The target is a STAS domain-containing protein from Streptomyces, shown here in what may be a single domain: MTYLPTPCRVRDLPGCTMFTLPPEIDLSNATAVFDAVATAVHARGDRLAMLVLDLTGTRFMDSQGARLVDDVRRLLGPRVPLRVAASPSGVPRRVLELTGVRRDVPVYDDASQARSA

The starting binder is a 70-residue minibinder: GIFVAFEVPESLRDLAERYLRRVAEERRYRYRIEDNIVIVSAEGADPAEARADMRRFRRFLAAQEARERR

Structure prediction before any mutation:
Amino acid sequence: MTYLPTPCRVRDLPGCTMFTLPPEIDLSNATAVFDAVATAVHARGDRLAMLVLDLTGTRFMDSQGARLVDDVRRLLGPRVPLRVAASPSGVPRRVLELTGVRRDVPVYDDASQARSA
Amino acid sequence: GIFVAFEVPESLRDLAERYLRRVAEERRYRYRIEDNIVIVSAEGADPAEARADMRRFRRFLAAQEARERR
């Protein structure tokens, strides 16, 4: 028996909080993912140094997924850096390039690079 | 407008392109396939209709993938 999955996994690491996003991001789950991120951002307050969105496991993404990334950027504002991990050959990398969000958010090849850059 | 991007198994790339070409011509979507990624742009289309078309497409591919594994 399978319970409803958590929309994303959150980990606090030295210097950042990392969210691993689900394999598919679309209208059915984008709001739930954003709400989880917003809750975690609010709960950490001034202790949040940087947020990393790990999209390296995401294999399906639509316009709502790109909007989600931009919404997180706006939520954080200028004081909390947002970084994205997205495989060079992966779906999210293509989506962020096509939508222009990549111009506004640094994108790295994997989660390790996003954390240490 | 709306777009959708998703990965397609390499073994089904030709089948996916044939299916997508027919849907895109009927609905006037634009599309391309880069490596194993399908990208469909439906700028003038109803977003709900476009999402339904792509869901149907992905279900078709999933069924074909399951048959190949047998």

The site centres on a target strand, Phe60 to Asp62. The binder's first strand lies alongside it, with binder Phe3, Ala5 and Glu7 forming backbone hydrogen bonds to target Ser63, Met61 and Arg59, respectively. Beside this pairing, the target offers a helical surface carrying Val91, Arg94, Val95, Leu98 and Thr99, and an acidic loop around Glu24 that faces the binder's second helix.

All structures and effects on binding here are computed predictions, not measurements. Each design makes substitutions in the template, meaning the best binder so far, and is compared with it.

The first substitution is Ala5 to Val, at a residue that meets target Met61 through its backbone. For predicted binding, this is probably a neutral change, and Ala5 stays. Valine keeps the hydrogen bond and reaches target Val91 and Val95, but contacts elsewhere with target Gly90, Arg94 and Leu98 disappear. The gains and losses may cancel.

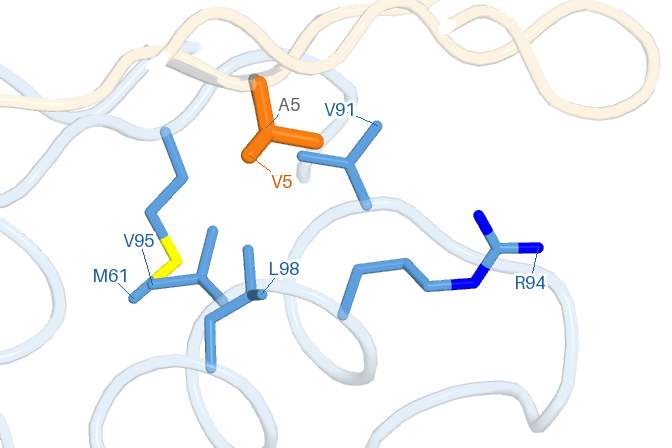
Ala5 to Val, with the old side chain gray, the new one orange, and target Met61, Val91, Arg94, Val95 and Leu98 blue. Each close-up shows one of several predicted models, with close polar atoms joined by dashes; the text goes by what most predictions agree on, which may be fewer bonds.

Ile37 to Val shortens a side chain in the third strand that rests against target Gly90 and Val91. The variant is predicted to perform on par with the template and is not kept. Valine holds on to Val91 alone, which suggests that the Gly90 contact contributes little.

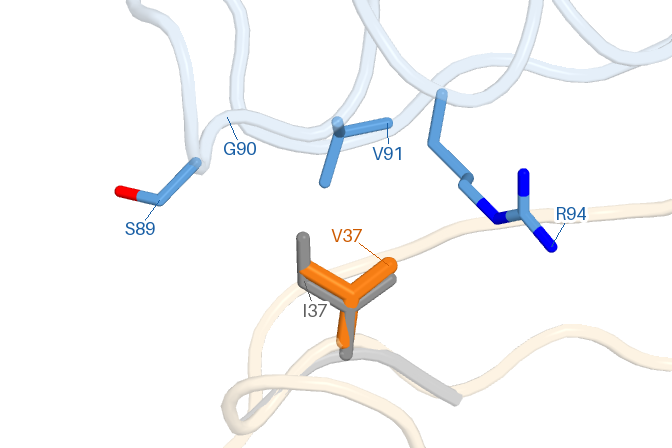
Ile37 to Val, beside target Ser89, Gly90, Val91 and Arg94.

The next design combines Phe3 to Ile, Tyr19 to Arg and Asn36 to Asp. Phe3 lies against target Ser63, Val95 and Thr99, while Tyr19, in the first helix, and Asn36, in a loop, make no lasting contact. For predicted binding, the combination is beneficial, and all three substitutions enter the template.

Ile3 preserves the backbone's hydrogen bonds to target Ser63 and shifts its packing to target Leu98. The other two new residues stay off the interface, and binder Arg55 gains a salt bridge to target Asp26. Position 3 is the tempting explanation, but the three effects cannot be separated.

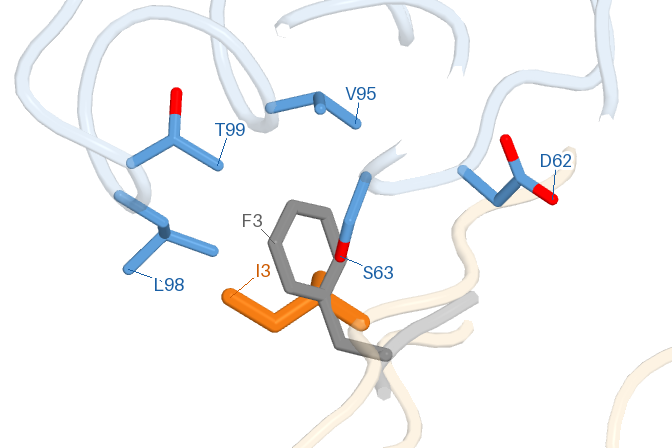
Phe3 to Ile, with target Asp62, Ser63, Val95, Leu98 and Thr99.

Arg70 to Gln removes a charge from the binder's last residue, which has no stable partner on the target. According to the prediction, the variant binds much as the template does, so Arg70 remains. Glutamine finds no partner either, and a salt bridge from binder Glu7 to target Arg59 drops out at no apparent cost.

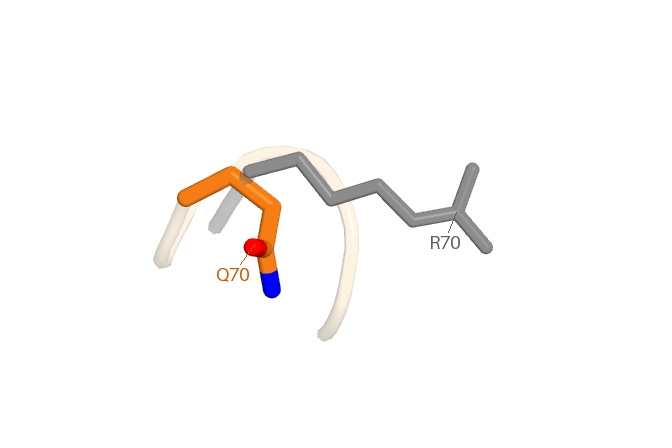
Arg70 to Gln, with no target residue near enough to draw.

Arg55 to Phe places an aromatic ring in the second helix, where arginine pairs with target Asp26. The modelled change is probably neutral, and the template stands. Phenylalanine makes no persistent contact, and the salt bridge from binder Glu7 to target Arg59 is again absent. Both ion pairs seem dispensable here, perhaps because water competes well for surface charges.

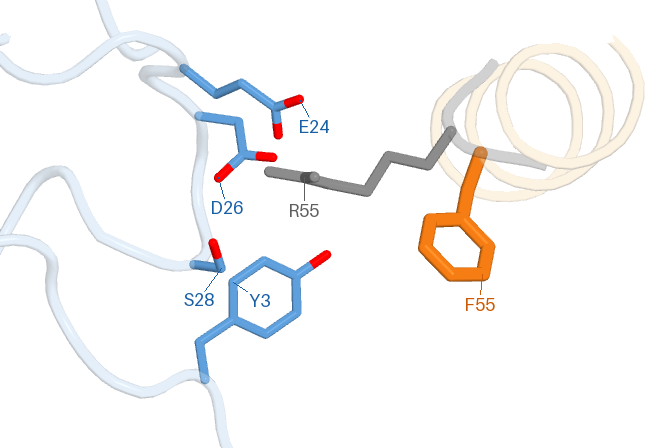
Arg55 to Phe, near target Tyr3, Glu24, Asp26 and Ser28.

Phe6 to Val replaces a ring in the first strand that leans on target Phe60. Against the target, this variant is expected to perform worse than the template, and it is dropped. Valine still touches Phe60, and binder Met54 and Arg55 now do too. These contacts apparently fail to replace the broad surface of an aromatic ring.

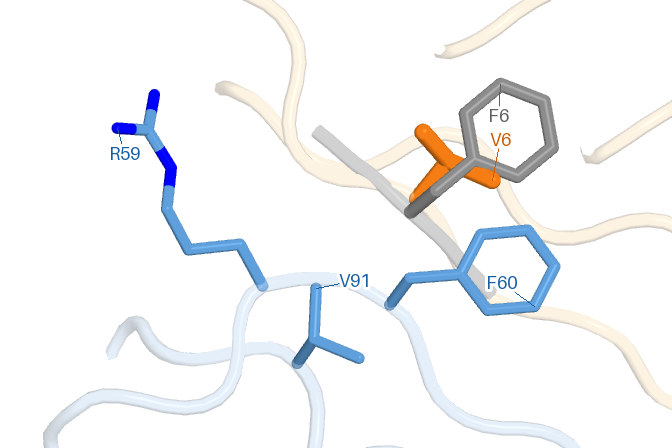
Phe6 to Val, with target Arg59, Phe60 and Val91.

Val4 to Tyr enlarges a residue of the same strand that sits against target Phe60 and Asp62. The substitution is computed to be detrimental to binding, so Val4 stays. Tyrosine has the same neighbours, but the salt bridges rearrange: binder Arg58 replaces Arg55 at target Asp26, and binder Asp35 loses target Arg94. The larger ring may nudge the binder out of its preferred seat.

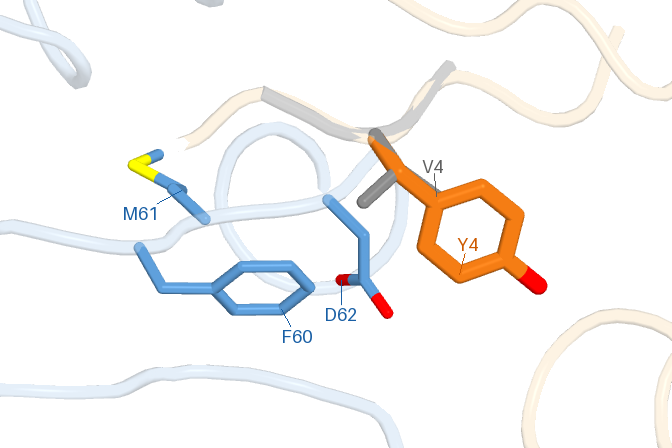
Val4 to Tyr, against target Phe60, Met61 and Asp62.

Ile2 to Tyr changes a residue near the start of the first strand that only grazes target Ser63. According to the prediction, the variant binds far better than the template, and it takes over that role. Tyrosine both packs against target Asp62 and forms a hydrogen bond with it. The likely reason for the gain is that tyrosine combines reach, a flat surface and a hydroxyl suited to a carboxylate, which isoleucine cannot offer.

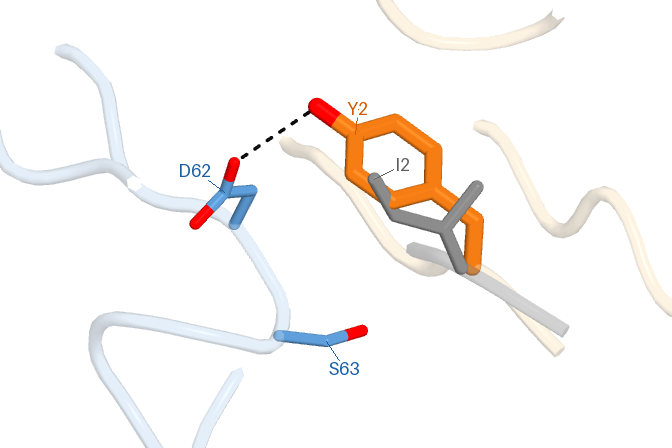
Ile2 to Tyr, beside target Asp62 and Ser63.

Ile3 to Tyr returns a ring to the position that touches target Leu98 and bonds to target Ser63 through its backbone. This is probably neutral for predicted binding, and Ile3 is retained. Tyrosine keeps those interactions and adds target Thr99. The position seems to accept either a branched or an aromatic side chain while the backbone stays paired.

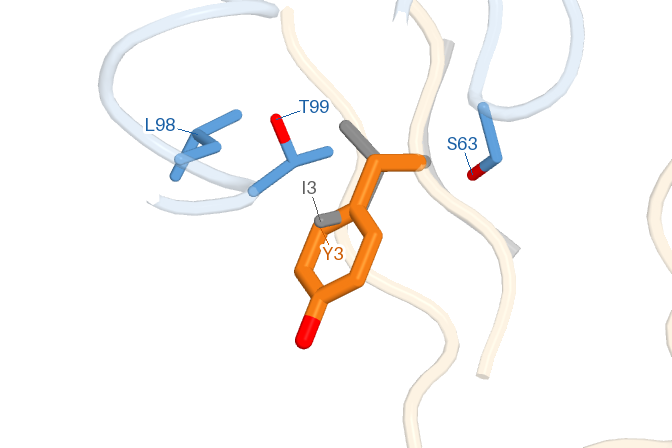
Ile3 to Tyr, with target Ser63, Leu98 and Thr99.

Val4 to Arg brings a long, charged side chain to the spot where valine meets target Phe60 and Asp62. The variant is predicted to perform far worse than the template and is discarded. It cannot be placed reliably on the target, so there are no new contacts to interpret. Taken with the tyrosine result, this suggests that the position needs a compact residue, even with an acidic partner close by.

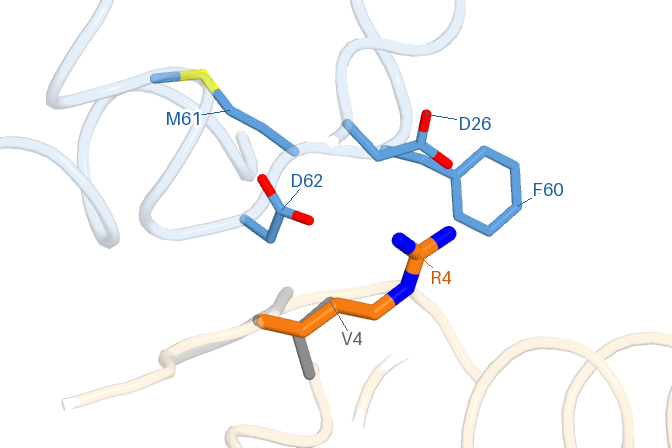
Val4 to Arg, with target Asp26, Phe60, Met61 and Asp62.

Glu34 to Arg reverses the charge of a residue in the second strand that forms a salt bridge with target Arg94. For binding, the modelled effect is detrimental, and Glu34 stays. The new arginine sits close to Arg94, so an attraction has presumably become a repulsion.

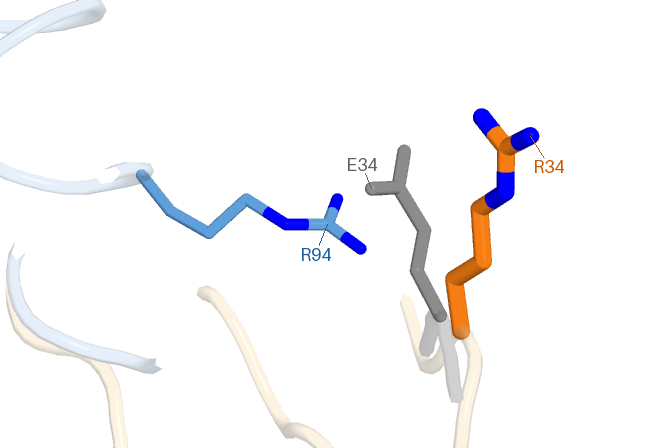
Glu34 to Arg, next to target Arg94.

Val4 to Ile, Ala5 to Ile and Ile37 to Tyr come together in one design. In the template, Val4 touches target Phe60 and Asp62, Ala5 pairs with target Met61, and Ile37 covers target Gly90, Val91 and Arg94. The prediction has this variant binding far worse, and none of its substitutions is kept.

Ile4 retains only Phe60, Ile5 reaches target Val95 and Leu98, and Tyr37 rests on Arg94 while bonding to the backbone of target Ser89. However, the backbone bonds to target Met61 and Arg59 are gone, as is the contact of binder Phe6 with target Phe60. The combined bulk may pry the strands apart, although no single substitution can be blamed.

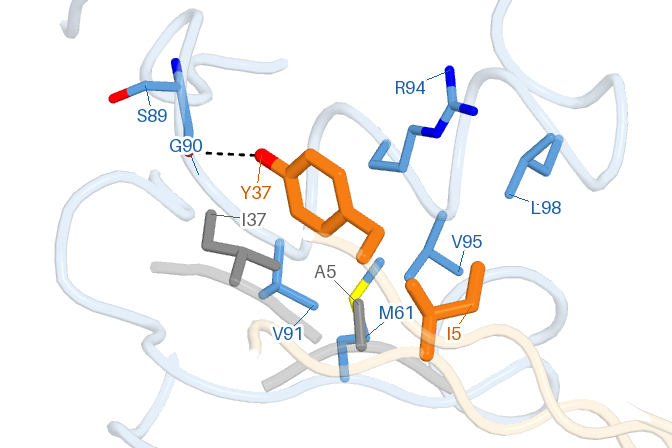
Ala5 to Ile and Ile37 to Tyr, with target residues including Met61, Ser89, Arg94, Val95 and Leu98.

Glu7 to Arg reverses a charge in the first strand, where glutamate lies against target Arg59 and pairs with its backbone. The computed result is probably a worse binder, and the template is unchanged. Arginine leaves Arg59 to bond with the backbone of target Ser89, and binder Asp35 loses target Arg94. Repulsion from Arg59 may loosen this end of the strand pairing.

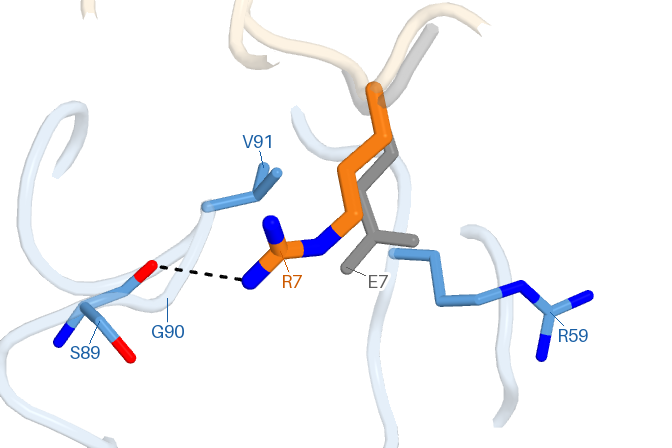
Glu7 to Arg, with target Arg59, Ser89, Gly90 and Val91.

Glu7 to Ile puts a hydrophobic residue at the same contact with target Arg59. This variant is expected to perform on par with the template, which keeps Glu7. Isoleucine maintains the backbone bond and packs against target Arg59 and Val91. Binder Asp35 loses its salt bridge here too, so the difference from arginine more likely lies in the strand pairing. A negative charge at position 7 appears optional.

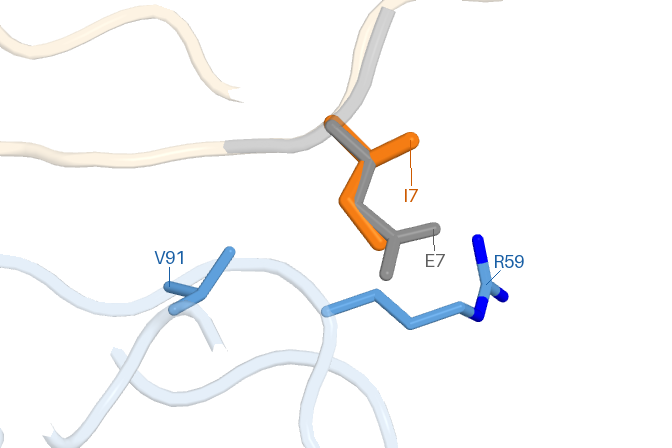
Glu7 to Ile, beside target Arg59 and Val91.

Another design joins Tyr2 to Leu, Glu7 to His and Arg58 to Pro. Beforehand, Tyr2 bonds to target Asp62, Glu7 pairs with target Arg59, and Arg58, in the second helix, contacts target Glu24 and Phe60. The set is strongly detrimental to predicted binding and is not carried forward.

His7 keeps the backbone pairing and adds target Gly90 and Val91. Leu2 still touches Asp62 but loses the hydrogen bond, and Pro58 still touches Phe60 but loses the salt bridge to Glu24. Either loss could matter, as could the tendency of proline to disrupt a helix.

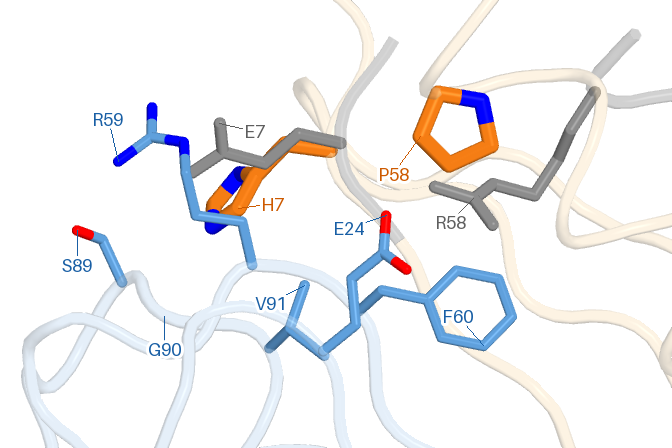
Glu7 to His and Arg58 to Pro, with target residues including Glu24, Arg59, Phe60 and Val91.

Arg51 to Leu alters a residue of the second helix that touches target Leu27. According to the prediction, the variant binds better, and it becomes the template. Leucine nestles against target Asp26, Leu27 and Phe60. Binder Tyr2 also gains contact with target Leu27 and Ser63, and binder Arg55 forms a salt bridge with target Glu24. A shorter, nonpolar side chain plausibly lets the helix settle onto the hydrophobic patch of Leu27 and Phe60.

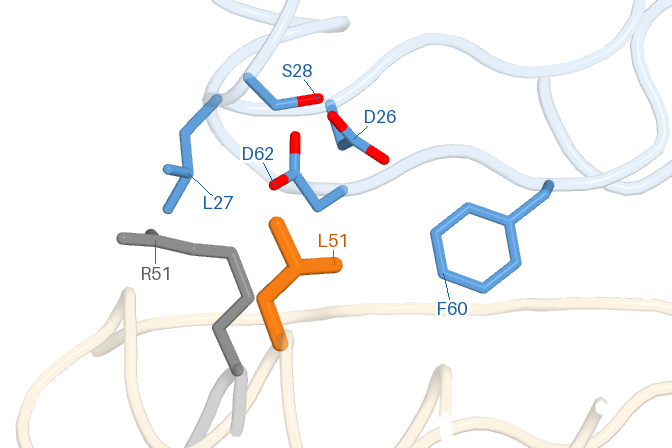
Arg51 to Leu, with target Asp26, Leu27, Ser28, Phe60 and Asp62.

Glu7 to Lys, Pro47 to Arg and Leu51 to Lys each introduce a positive charge. Glu7 holds target Arg59 by both backbone and side chain, Pro47 in the second helix just brushes target Leu27, and Leu51 covers target Asp26, Leu27 and Phe60. As modelled, this is probably a much worse binder, and it is set aside.

All three new residues merely skim the target, and binder Tyr2 and Ile39 lose some packing. The loss of strand pairing at position 7 and of hydrophobic contact at position 51 are both plausible causes, but their shares are unknown.

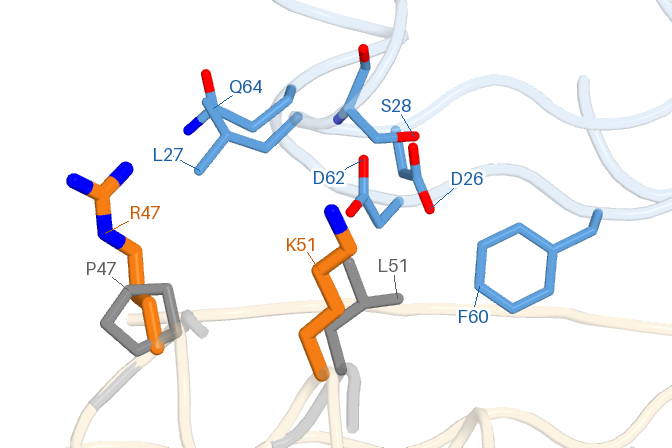
Leu51 to Lys and Pro47 to Arg, with target residues including Asp26, Leu27, Phe60 and Gln64.

Tyr2 to Lys exchanges the ring that touches target Leu27, Asp62 and Ser63 for a flexible cation. Against the target, the variant is predicted to perform worse than the template, so Tyr2 remains. Lysine makes only glancing contact with Ser63 and no salt bridge with Asp62, and binder Ile3 loses target Leu98. An opposite charge apparently cannot replace the packing and hydrogen bond of tyrosine.

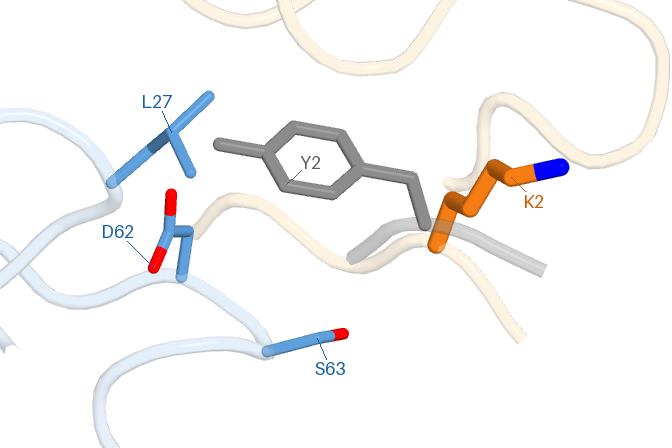
Tyr2 to Lys, with target Leu27, Asp62 and Ser63.

Arg55 to Lys conserves the charge of a residue that now bridges target Glu24 and Asp26 and rests on target Phe60. For predicted binding, the substitution is neutral, and Arg55 stays. Lysine reproduces all these contacts. Since phenylalanine is also tolerated in an earlier template, the position seems permissive.

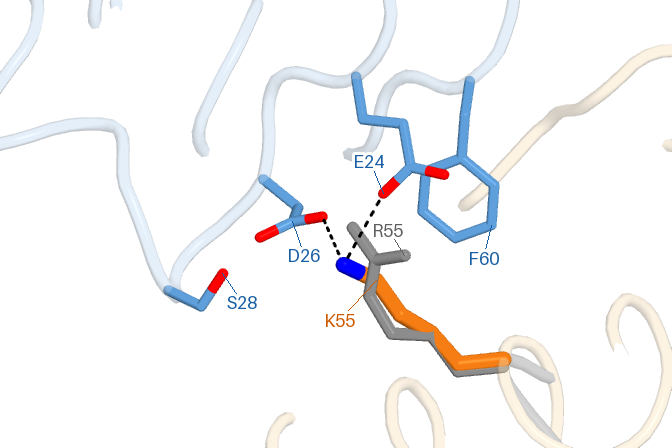
Arg55 to Lys, with target Glu24, Asp26, Ser28 and Phe60.

The best design overall carries Ile2 to Tyr, Phe3 to Ile, Tyr19 to Arg, Asn36 to Asp and Arg51 to Leu. It is predicted to bind far better than the starting binder, and its interface is modelled with confidence.

Its sequence is: GYIVAFEVPESLRDLAERRLRRVAEERRYRYRIEDDIVIVSAEGADPAEALADMRRFRRFLAAQEARERR

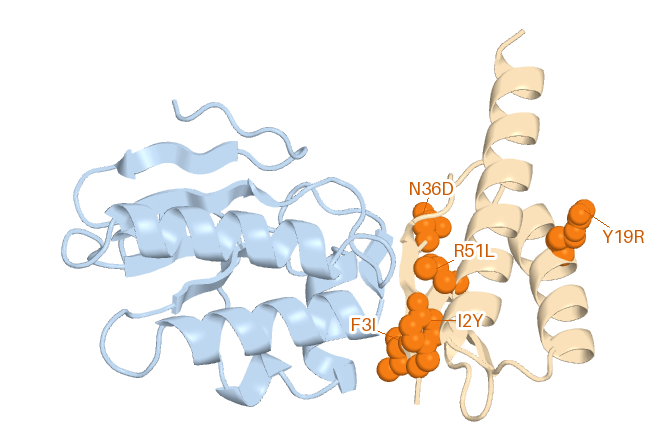
The final complex, with the target pale blue, the binder pale orange, and side chains that differ from the start as orange spheres.

Against this target, the predictions favor a binder strand whose backbone at positions 3, 5 and 7 pairs with target Ser63, Met61 and Arg59. They favor tyrosine at position 2 for target Asp62, and a hydrophobic cluster around target Phe60, made of a compact valine at 4, an aromatic ring at 6 and a leucine at 51 that also covers target Leu27. Nonpolar side chains at binder positions 3, 37 and 39 meet the target's helical surface, and an acidic residue at 34 complements target Arg94. Basic residues at 55 and 58 face the target's acidic loop, although 55 tolerates change.

The predictions disfavor large side chains at position 4, added bulk at 4, 5 and 37 together, and positive charge at 2, 7 or 34. Lysine at 51 and proline at 58 are also suspect, though each appears only in combination. Above all, extra side-chain contacts are not expected to pay for broken strand pairing.